Client: The target is the RQC P-site tRNA stabilizing factor from Oscillospiraceae: MRLDKYLKVSRIIKRRTVANEVCDAGKAVVNGKVARASYDVKVGDVVELNFESRSVKFRVDKVVETIRKEDVSSMYTPL

The starting binder is a nanobody, numbered sequentially along its chain: QVQLVESGGGMVQPGGSLRLSCAASGFTFSDYDMSWVRRAPGKGPEWVSDIEPDGSTTYYADSVKGRFTISRDNAKNTLYLQMNSLKPEDTALYYCVKEPMISLLGLYSWGQGTQVTVSS

A model of the two together, with the target as the first chain:
Amino acid sequence: MRLDKYLKVSRIIKRRTVANEVCDAGKAVVNGKVARASYDVKVGDVVELNFESRSVKFRVDKVVETIRKEDVSSMYTPL
Amino acid sequence: QVQLVESGGGMVQPGGSLRLSCAASGFTFSDYDMSWVRRAPGKGPEWVSDIEPDGSTTYYADSVKGRFTISRDNAKNTLYLQMNSLKPEDTALYYCVKEPMISLLGLYSWGQGTQVTVSS
């Protein structure tokens, strides 16, 4: 699954276009390496999103195409 | 400055209906997911419903599914919750919540809440 799609499905980023822009601006780091929106996400990946004032970091726990809104927190663990 | 002002709460008998409104200002309303969260006496917050920016996709907690309907009017910057078939366990302070674009940044904005009381 593309990284930008994963961010949208997991609702970490609420809009797919924003997820795409974050990735292609070089703000997404996966396992220590900058990743583009097209990066193929895998379970166990450690993802960091870097913004000017803050960073957020999480581990990928589940990669699924659809999920109930109430269950999206099962897709990742904040670090 | 983000402002969210809920209204439409009150007392109602079991089986009754109420419609909650939330007037939003201080941000581009149509760009953001919006939600309703409730807090029953002595309990922590419980997510009720969520709606995507264009209003076309909605989500509900199992406890309210089929009884509550979330909607939005982006031209009026207003979020709604239609509550039907109300039960005593729906008694709570209901909050309008602006969700952040990036959830893990934790930048949620909450209204002051409107009280809903369901009692016979």

Consultant: All the structures and binding outcomes here are computed predictions, not measurements.

Client: The first step pairs D33E with I102W. The binder's D33, in CDR1, rests against target K14, and I102, in CDR3, against target F51. Is this a gain-of-affinity pair?

Consultant: No, predicted affinity drops sharply, so the starting design remains the reference, our best so far. The variant cannot be placed reliably on the target. Tryptophan may be too bulky, but either replacement could be responsible.

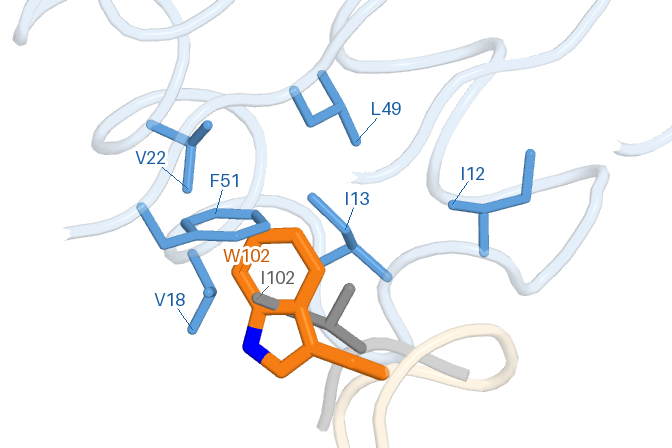
I102W is shown near target I12, I13, V18, V22 and F51, with the old side chain gray, the new one orange and target residues blue. These views use one predicted model apiece and draw its polar contacts as dashes; a bond that most other predictions lack is treated as absent in the text.

Client: L104, in CDR3, touches target I12, V56, F58 and Y76. Is the binder improved by L104F?

Consultant: It appears not; modelled binding worsens. There is no trustworthy arrangement to inspect, though a rigid ring may fit this hydrophobic patch less well than leucine.

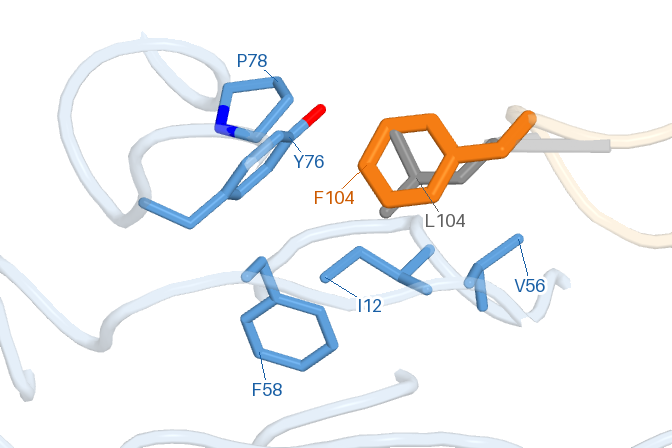
L104F is shown with target I12, V56, F58 and Y76.

Client: S103, in CDR3, hydrogen bonds to the backbone of target R11 and lies against I12, sharing a backbone hydrogen bond with it. Does the S103D variant bind more tightly than the reference?

Consultant: No; predicted binding is far weaker, and the binding geometry is uncertain. One possibility is that a carboxylate sits poorly so close to the target's backbone carbonyls.

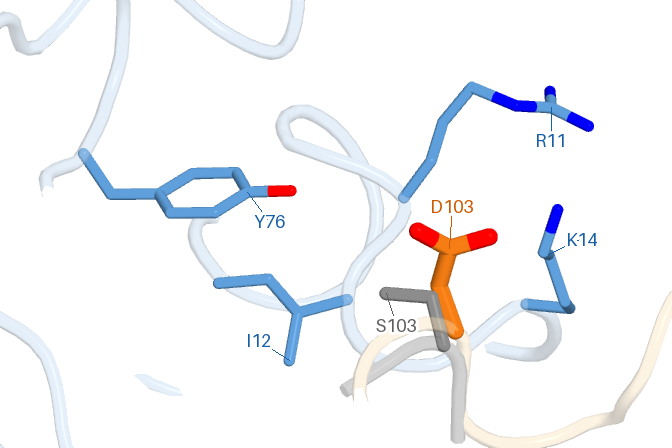
S103D is shown with target R11, I12, K14 and Y76.

Client: L104 sits on that hydrophobic patch, while its neighbor L105 touches target F51, R54 and V56 and makes a backbone hydrogen bond to R54. True or false: L104V with L105I would outperform the reference.

Consultant: False, it is expected to underperform badly, and no dependable complex emerges. Both new side chains branch next to the backbone, which may spoil the fit, but this step cannot separate their effects.

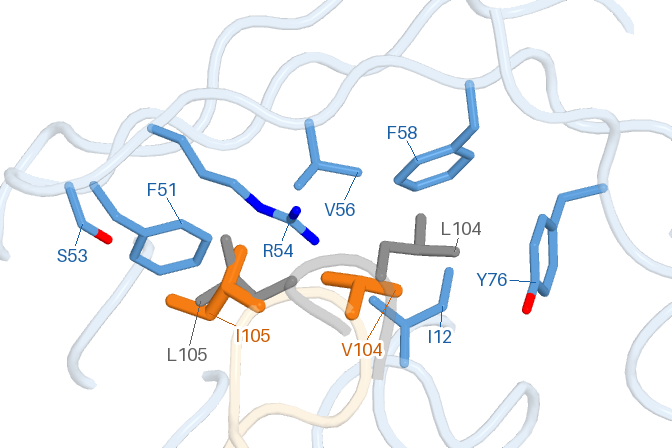
L104V and L105I are shown with target I12, F51, R54, V56, F58 and Y76.

Client: Back to binder D33, against target K14, and binder I102, against target F51. Rate D33W with I102F: helps, hurts, or neutral?

Consultant: Helps, by prediction, and the pair enters the reference. W33 lies against target R11 and K14 and hydrogen bonds to the K14 backbone. F102 reaches target I13, V18 and V22 as well as F51. Binder P53 now meets target R15, while D50 and Y59 stop packing against target K69, and L104 leaves target F58. The aromatic rings probably cover the surface better, though neither earns the credit alone.

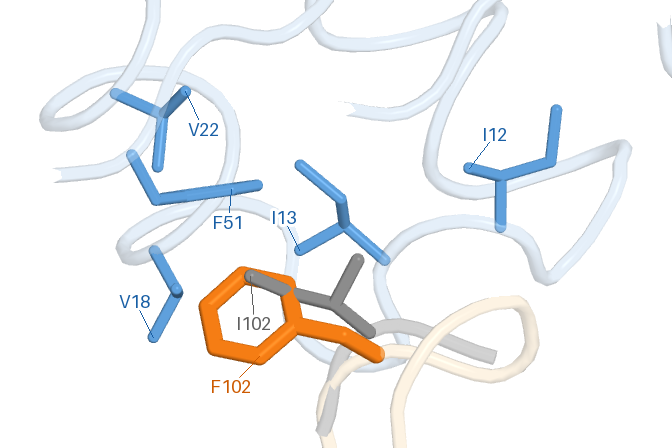
I102F is shown with target I12, I13, V18, V22 and F51.

Client: D31, in CDR1, forms a salt bridge with target R15, and L105 lies against target F51, R54 and V56. Does D31W with L105E strengthen binding?

Consultant: No, computed binding gets much weaker, with no reliable placement of the binder. One replacement removes a charge pair and the other brings charge to a largely hydrophobic spot; either could plausibly do the damage.

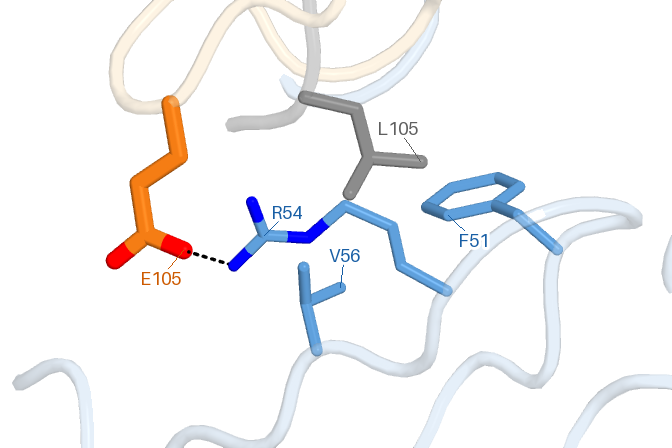
L105E is shown with target F51, R54 and V56.

Client: M101, in CDR3, shares a backbone hydrogen bond with target K14 and touches R15 and V18. Is M101E a gain-of-affinity replacement?

Consultant: Yes, predicted affinity improves, and E101 is carried forward. It keeps those contacts and adds a salt bridge with target R15 and hydrogen bonds to the backbone of K14 and R15. Binder D31 also gains packing and a backbone hydrogen bond with R15. Glutamate seems to suit both the charge and the exposed backbone of this basic loop.

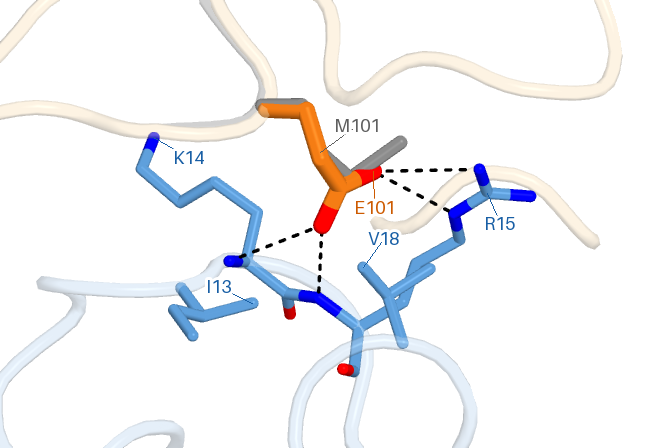
M101E is shown with target I13, K14, R15 and V18.

Client: Binder W33 covers target R11 and K14 and bonds to the K14 backbone. Is the binder improved by W33E?

Consultant: It appears not; modelled binding worsens. E33 forms salt bridges with both residues, binder D50 meets target K69, and binder Y59 hydrogen bonds to target R11. Apparently these do not repay the loss of the broad ring and its hydrogen bond. Arginine and lysine have long hydrocarbon stems, which can make an aromatic partner preferable to an acid.

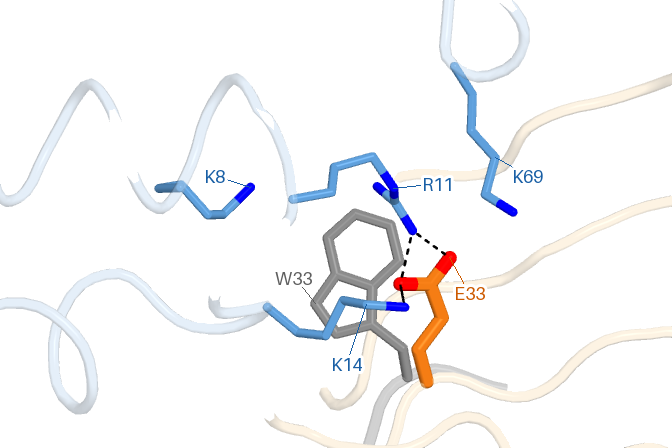
W33E is shown with target K8, R11, K14 and K69.

Client: Binder L104 now touches target I12, V56 and Y76. Does the L104I variant bind more tightly than the reference?

Consultant: No; binding is predicted to be far weaker. I104 keeps target I12 and V56 but trades Y76 for F58. Since the two side chains are isomers, shape is the likely cause, although that small shift in contacts hardly explains so large a loss.

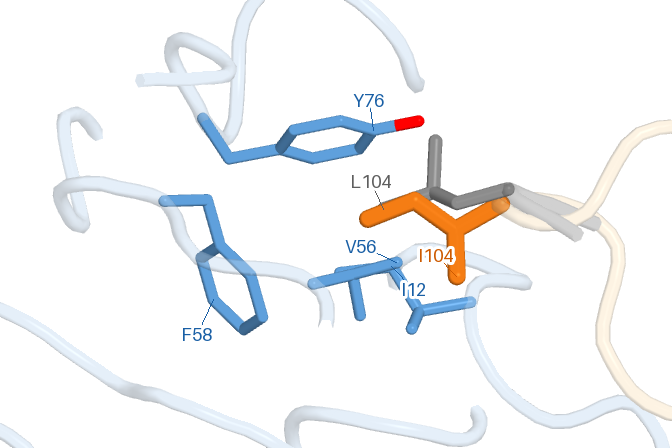
L104I is shown with target I12, V56, F58 and Y76.

Client: Binder E101 pairs with target R15, bonds to the K14 and R15 backbone, and touches V18. True or false: E101I would outperform the reference.

Consultant: False, it falls far behind in the predictions. I101 retains only the backbone-to-backbone bond with target K14 and the contact with V18. Binder D31 also loses its packing and backbone bond with target R15. A weakened hold on that arginine is the probable reason.

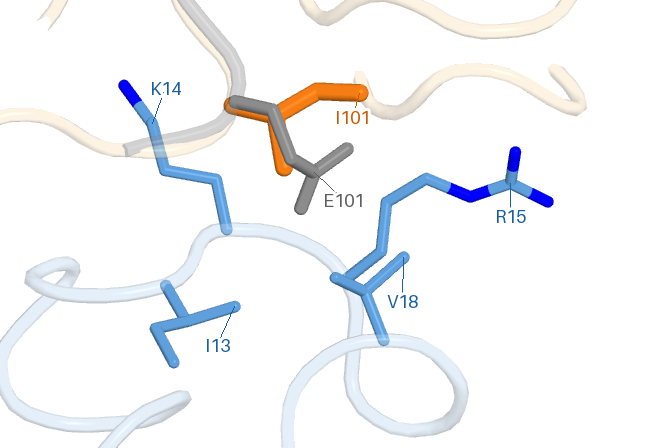
E101I is shown with target I13, K14, R15 and V18.

Client: Binder S103 still hydrogen bonds to the backbone of target R11 and I12. How would you rate S103P: helps, hurts, or neutral?

Consultant: It helps computed binding, and P103 joins the reference. Proline gives up both hydrogen bonds and nestles against target R11 and K14. Binder E99 gains packing with K14, while D50 loses its salt bridge to target K69. The ring may hold CDR3 in a suitable shape. This also suggests that lost serine hydrogen bonds alone do not explain the S103D result.

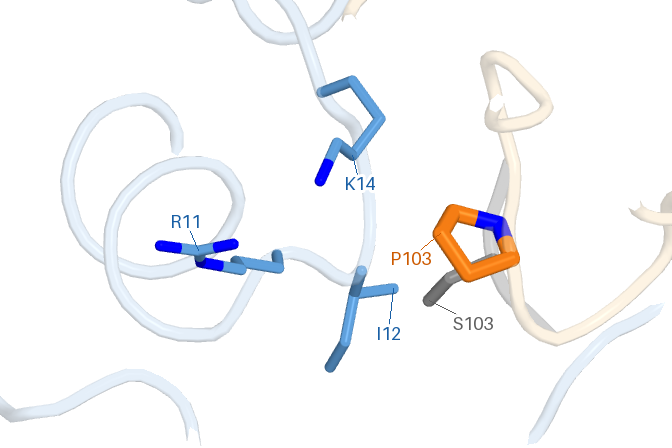
S103P is shown with target R11, I12 and K14.

Client: D50, in CDR2, has a salt bridge with target R11 at this point. Does D50E strengthen binding?

Consultant: No, predicted binding stays about the same, so D50 remains. The longer E50 reaches both target R11 and K69, but an extra salt bridge may barely repay the cost of shedding water and ordering flexible side chains.

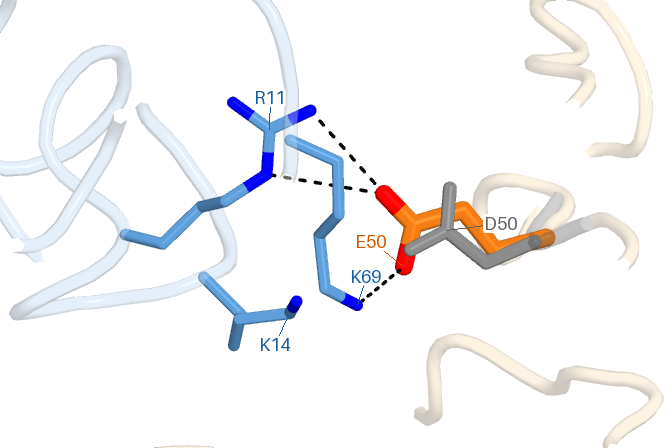
D50E is shown with target R11, K14 and K69.

Client: E99, in CDR3, lies against target K14 and forms a salt bridge with it. Is E99Q a gain-of-affinity replacement?

Consultant: No, modelled affinity is essentially unchanged, and the reference keeps E99. Q99 still touches K14 and hydrogen bonds to it, while binder D50 regains its bridge to target K69. Either a neutral polar partner is enough here, or the restored bridge compensates.

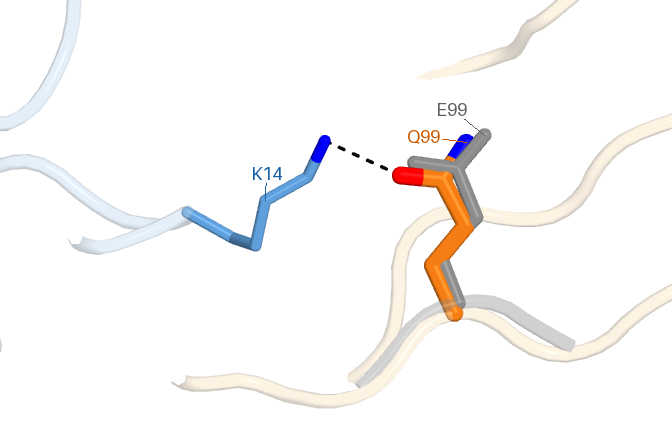
E99Q is shown with target K14.

Client: The next step is E101D, shortening the binder glutamate that engages target K14, R15 and V18. Is the binder improved?

Consultant: It appears not; predicted binding worsens greatly. D101 keeps the salt bridge to target R15, the V18 contact and the backbone-to-backbone bond with K14, but loses the other backbone hydrogen bonds and the packing against R15. Binder P103 also leaves target R11. Bridges from binder D50 and E99 to target K69, and contact between F102 and target V22, do not make up for it. Reach seems to matter, beyond charge alone.

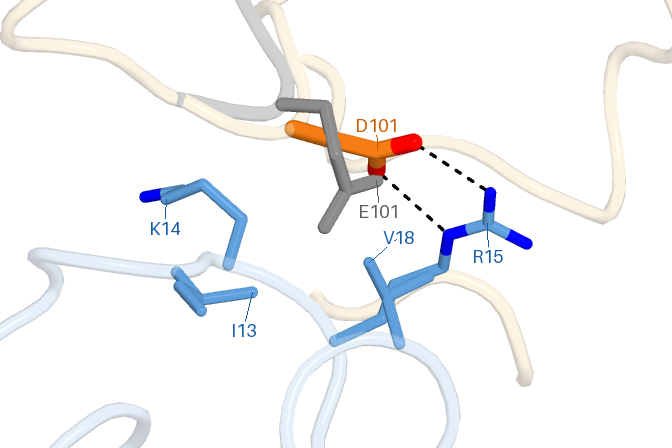
E101D is shown with target I13, K14, R15 and V18.

Client: E101M restores the original residue in place of that glutamate, with its salt bridge to target R15 and bonds to the loop backbone. Does this variant bind more tightly than the reference?

Consultant: No; computed binding is weaker. M101 lies along target K14, R15 and V18 and keeps the backbone-to-backbone bond, but lacks the carboxylate's interactions. Binder D50 bridges to target K69, and E99 stops packing against K14. The loss is smaller than with isoleucine or aspartate, perhaps because a long, unbranched chain can still rest against R15.

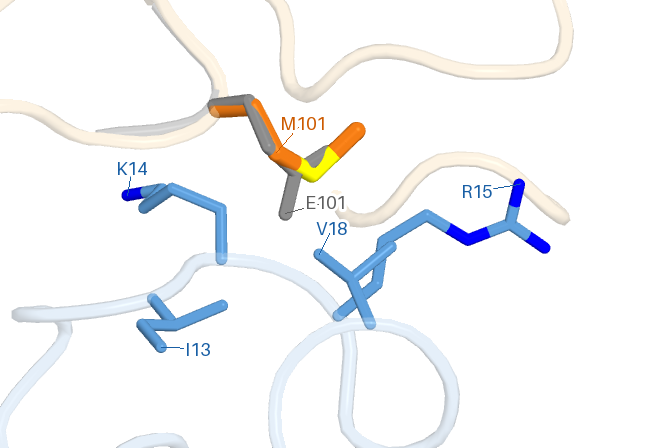
E101M is shown with target I13, K14, R15 and V18.

Client: Binder L104 remains against target I12, V56 and Y76. Does L104Y strengthen binding?

Consultant: No, binding is expected to get much weaker. Y104 keeps those contacts and adds a hydrogen bond to target Y76 and a backbone bond to R54. Binder D50 bridges to target K69 and F102 meets target V22, while P103 leaves target R11. These contacts do not explain the loss, though a ring may strain the fit, as suspected for phenylalanine.

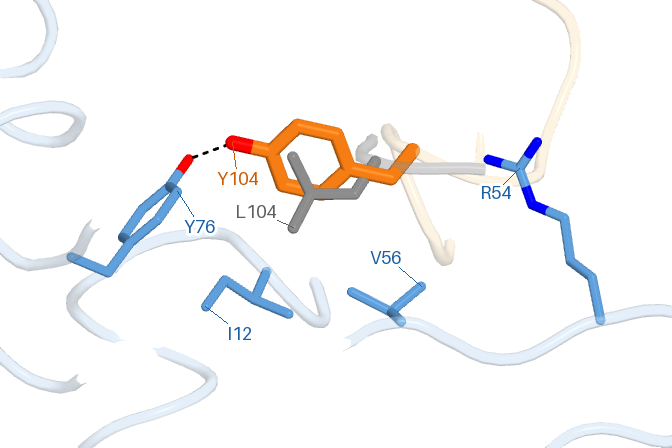
L104Y is shown with target I12, R54, V56 and Y76.

Client: Which design is best overall?

Consultant: The one carrying D33W, M101E, I102F and S103P. It is predicted to bind far better than the start, with a confidently modelled interface. Its sequence is: QVQLVESGGGMVQPGGSLRLSCAASGFTFSDYWMSWVRRAPGKGPEWVSDIEPDGSTTYYADSVKGRFTISRDNAKNTLYLQMNSLKPEDTALYYCVKEPEFPLLGLYSWGQGTQVTVSS

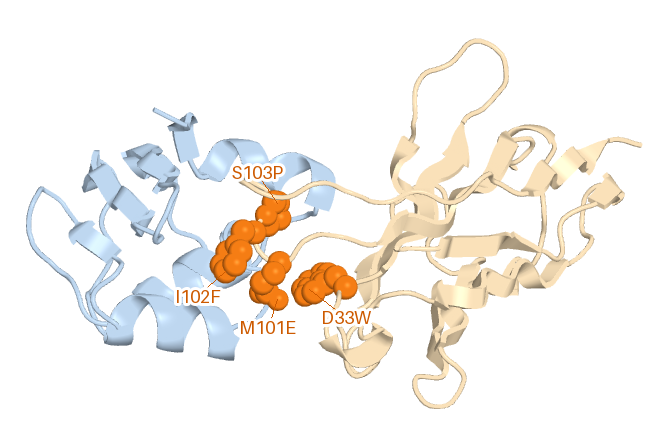
The whole final complex is shown with the target pale blue, the binder pale orange and the side chains that differ from the start as orange spheres.

Client: What does this target want from a binder?

Consultant: The predictions favor a close fit to the target's basic loop, around R11, K14 and R15, and to the hydrophobic surface beside it. At the loop, they favor binder tryptophan at 33, proline at 103 and glutamate at 101, which is long enough to combine packing, a salt bridge and bonds to the backbone. On the hydrophobic side, they favor leucine at 104 over every alternative tried. Phenylalanine at 102 and leucine at 105 complete that surface, although those positions change only in paired replacements.

Around this core, binder D31, D50, E52, D62 and E99 pair with target R15, R11, K8, R68 and K14, respectively, and framework W47 rests on target K69 and E70. Positions 50 and 99 tolerate conservative replacements without predicted gain. The predictions argue against glutamate at 33, aspartate at 103, a shorter or nonpolar side chain at 101, and aromatic or beta-branched residues at 104. They favor acids where length and position suit the target, and do not reward extra salt bridges for their own sake.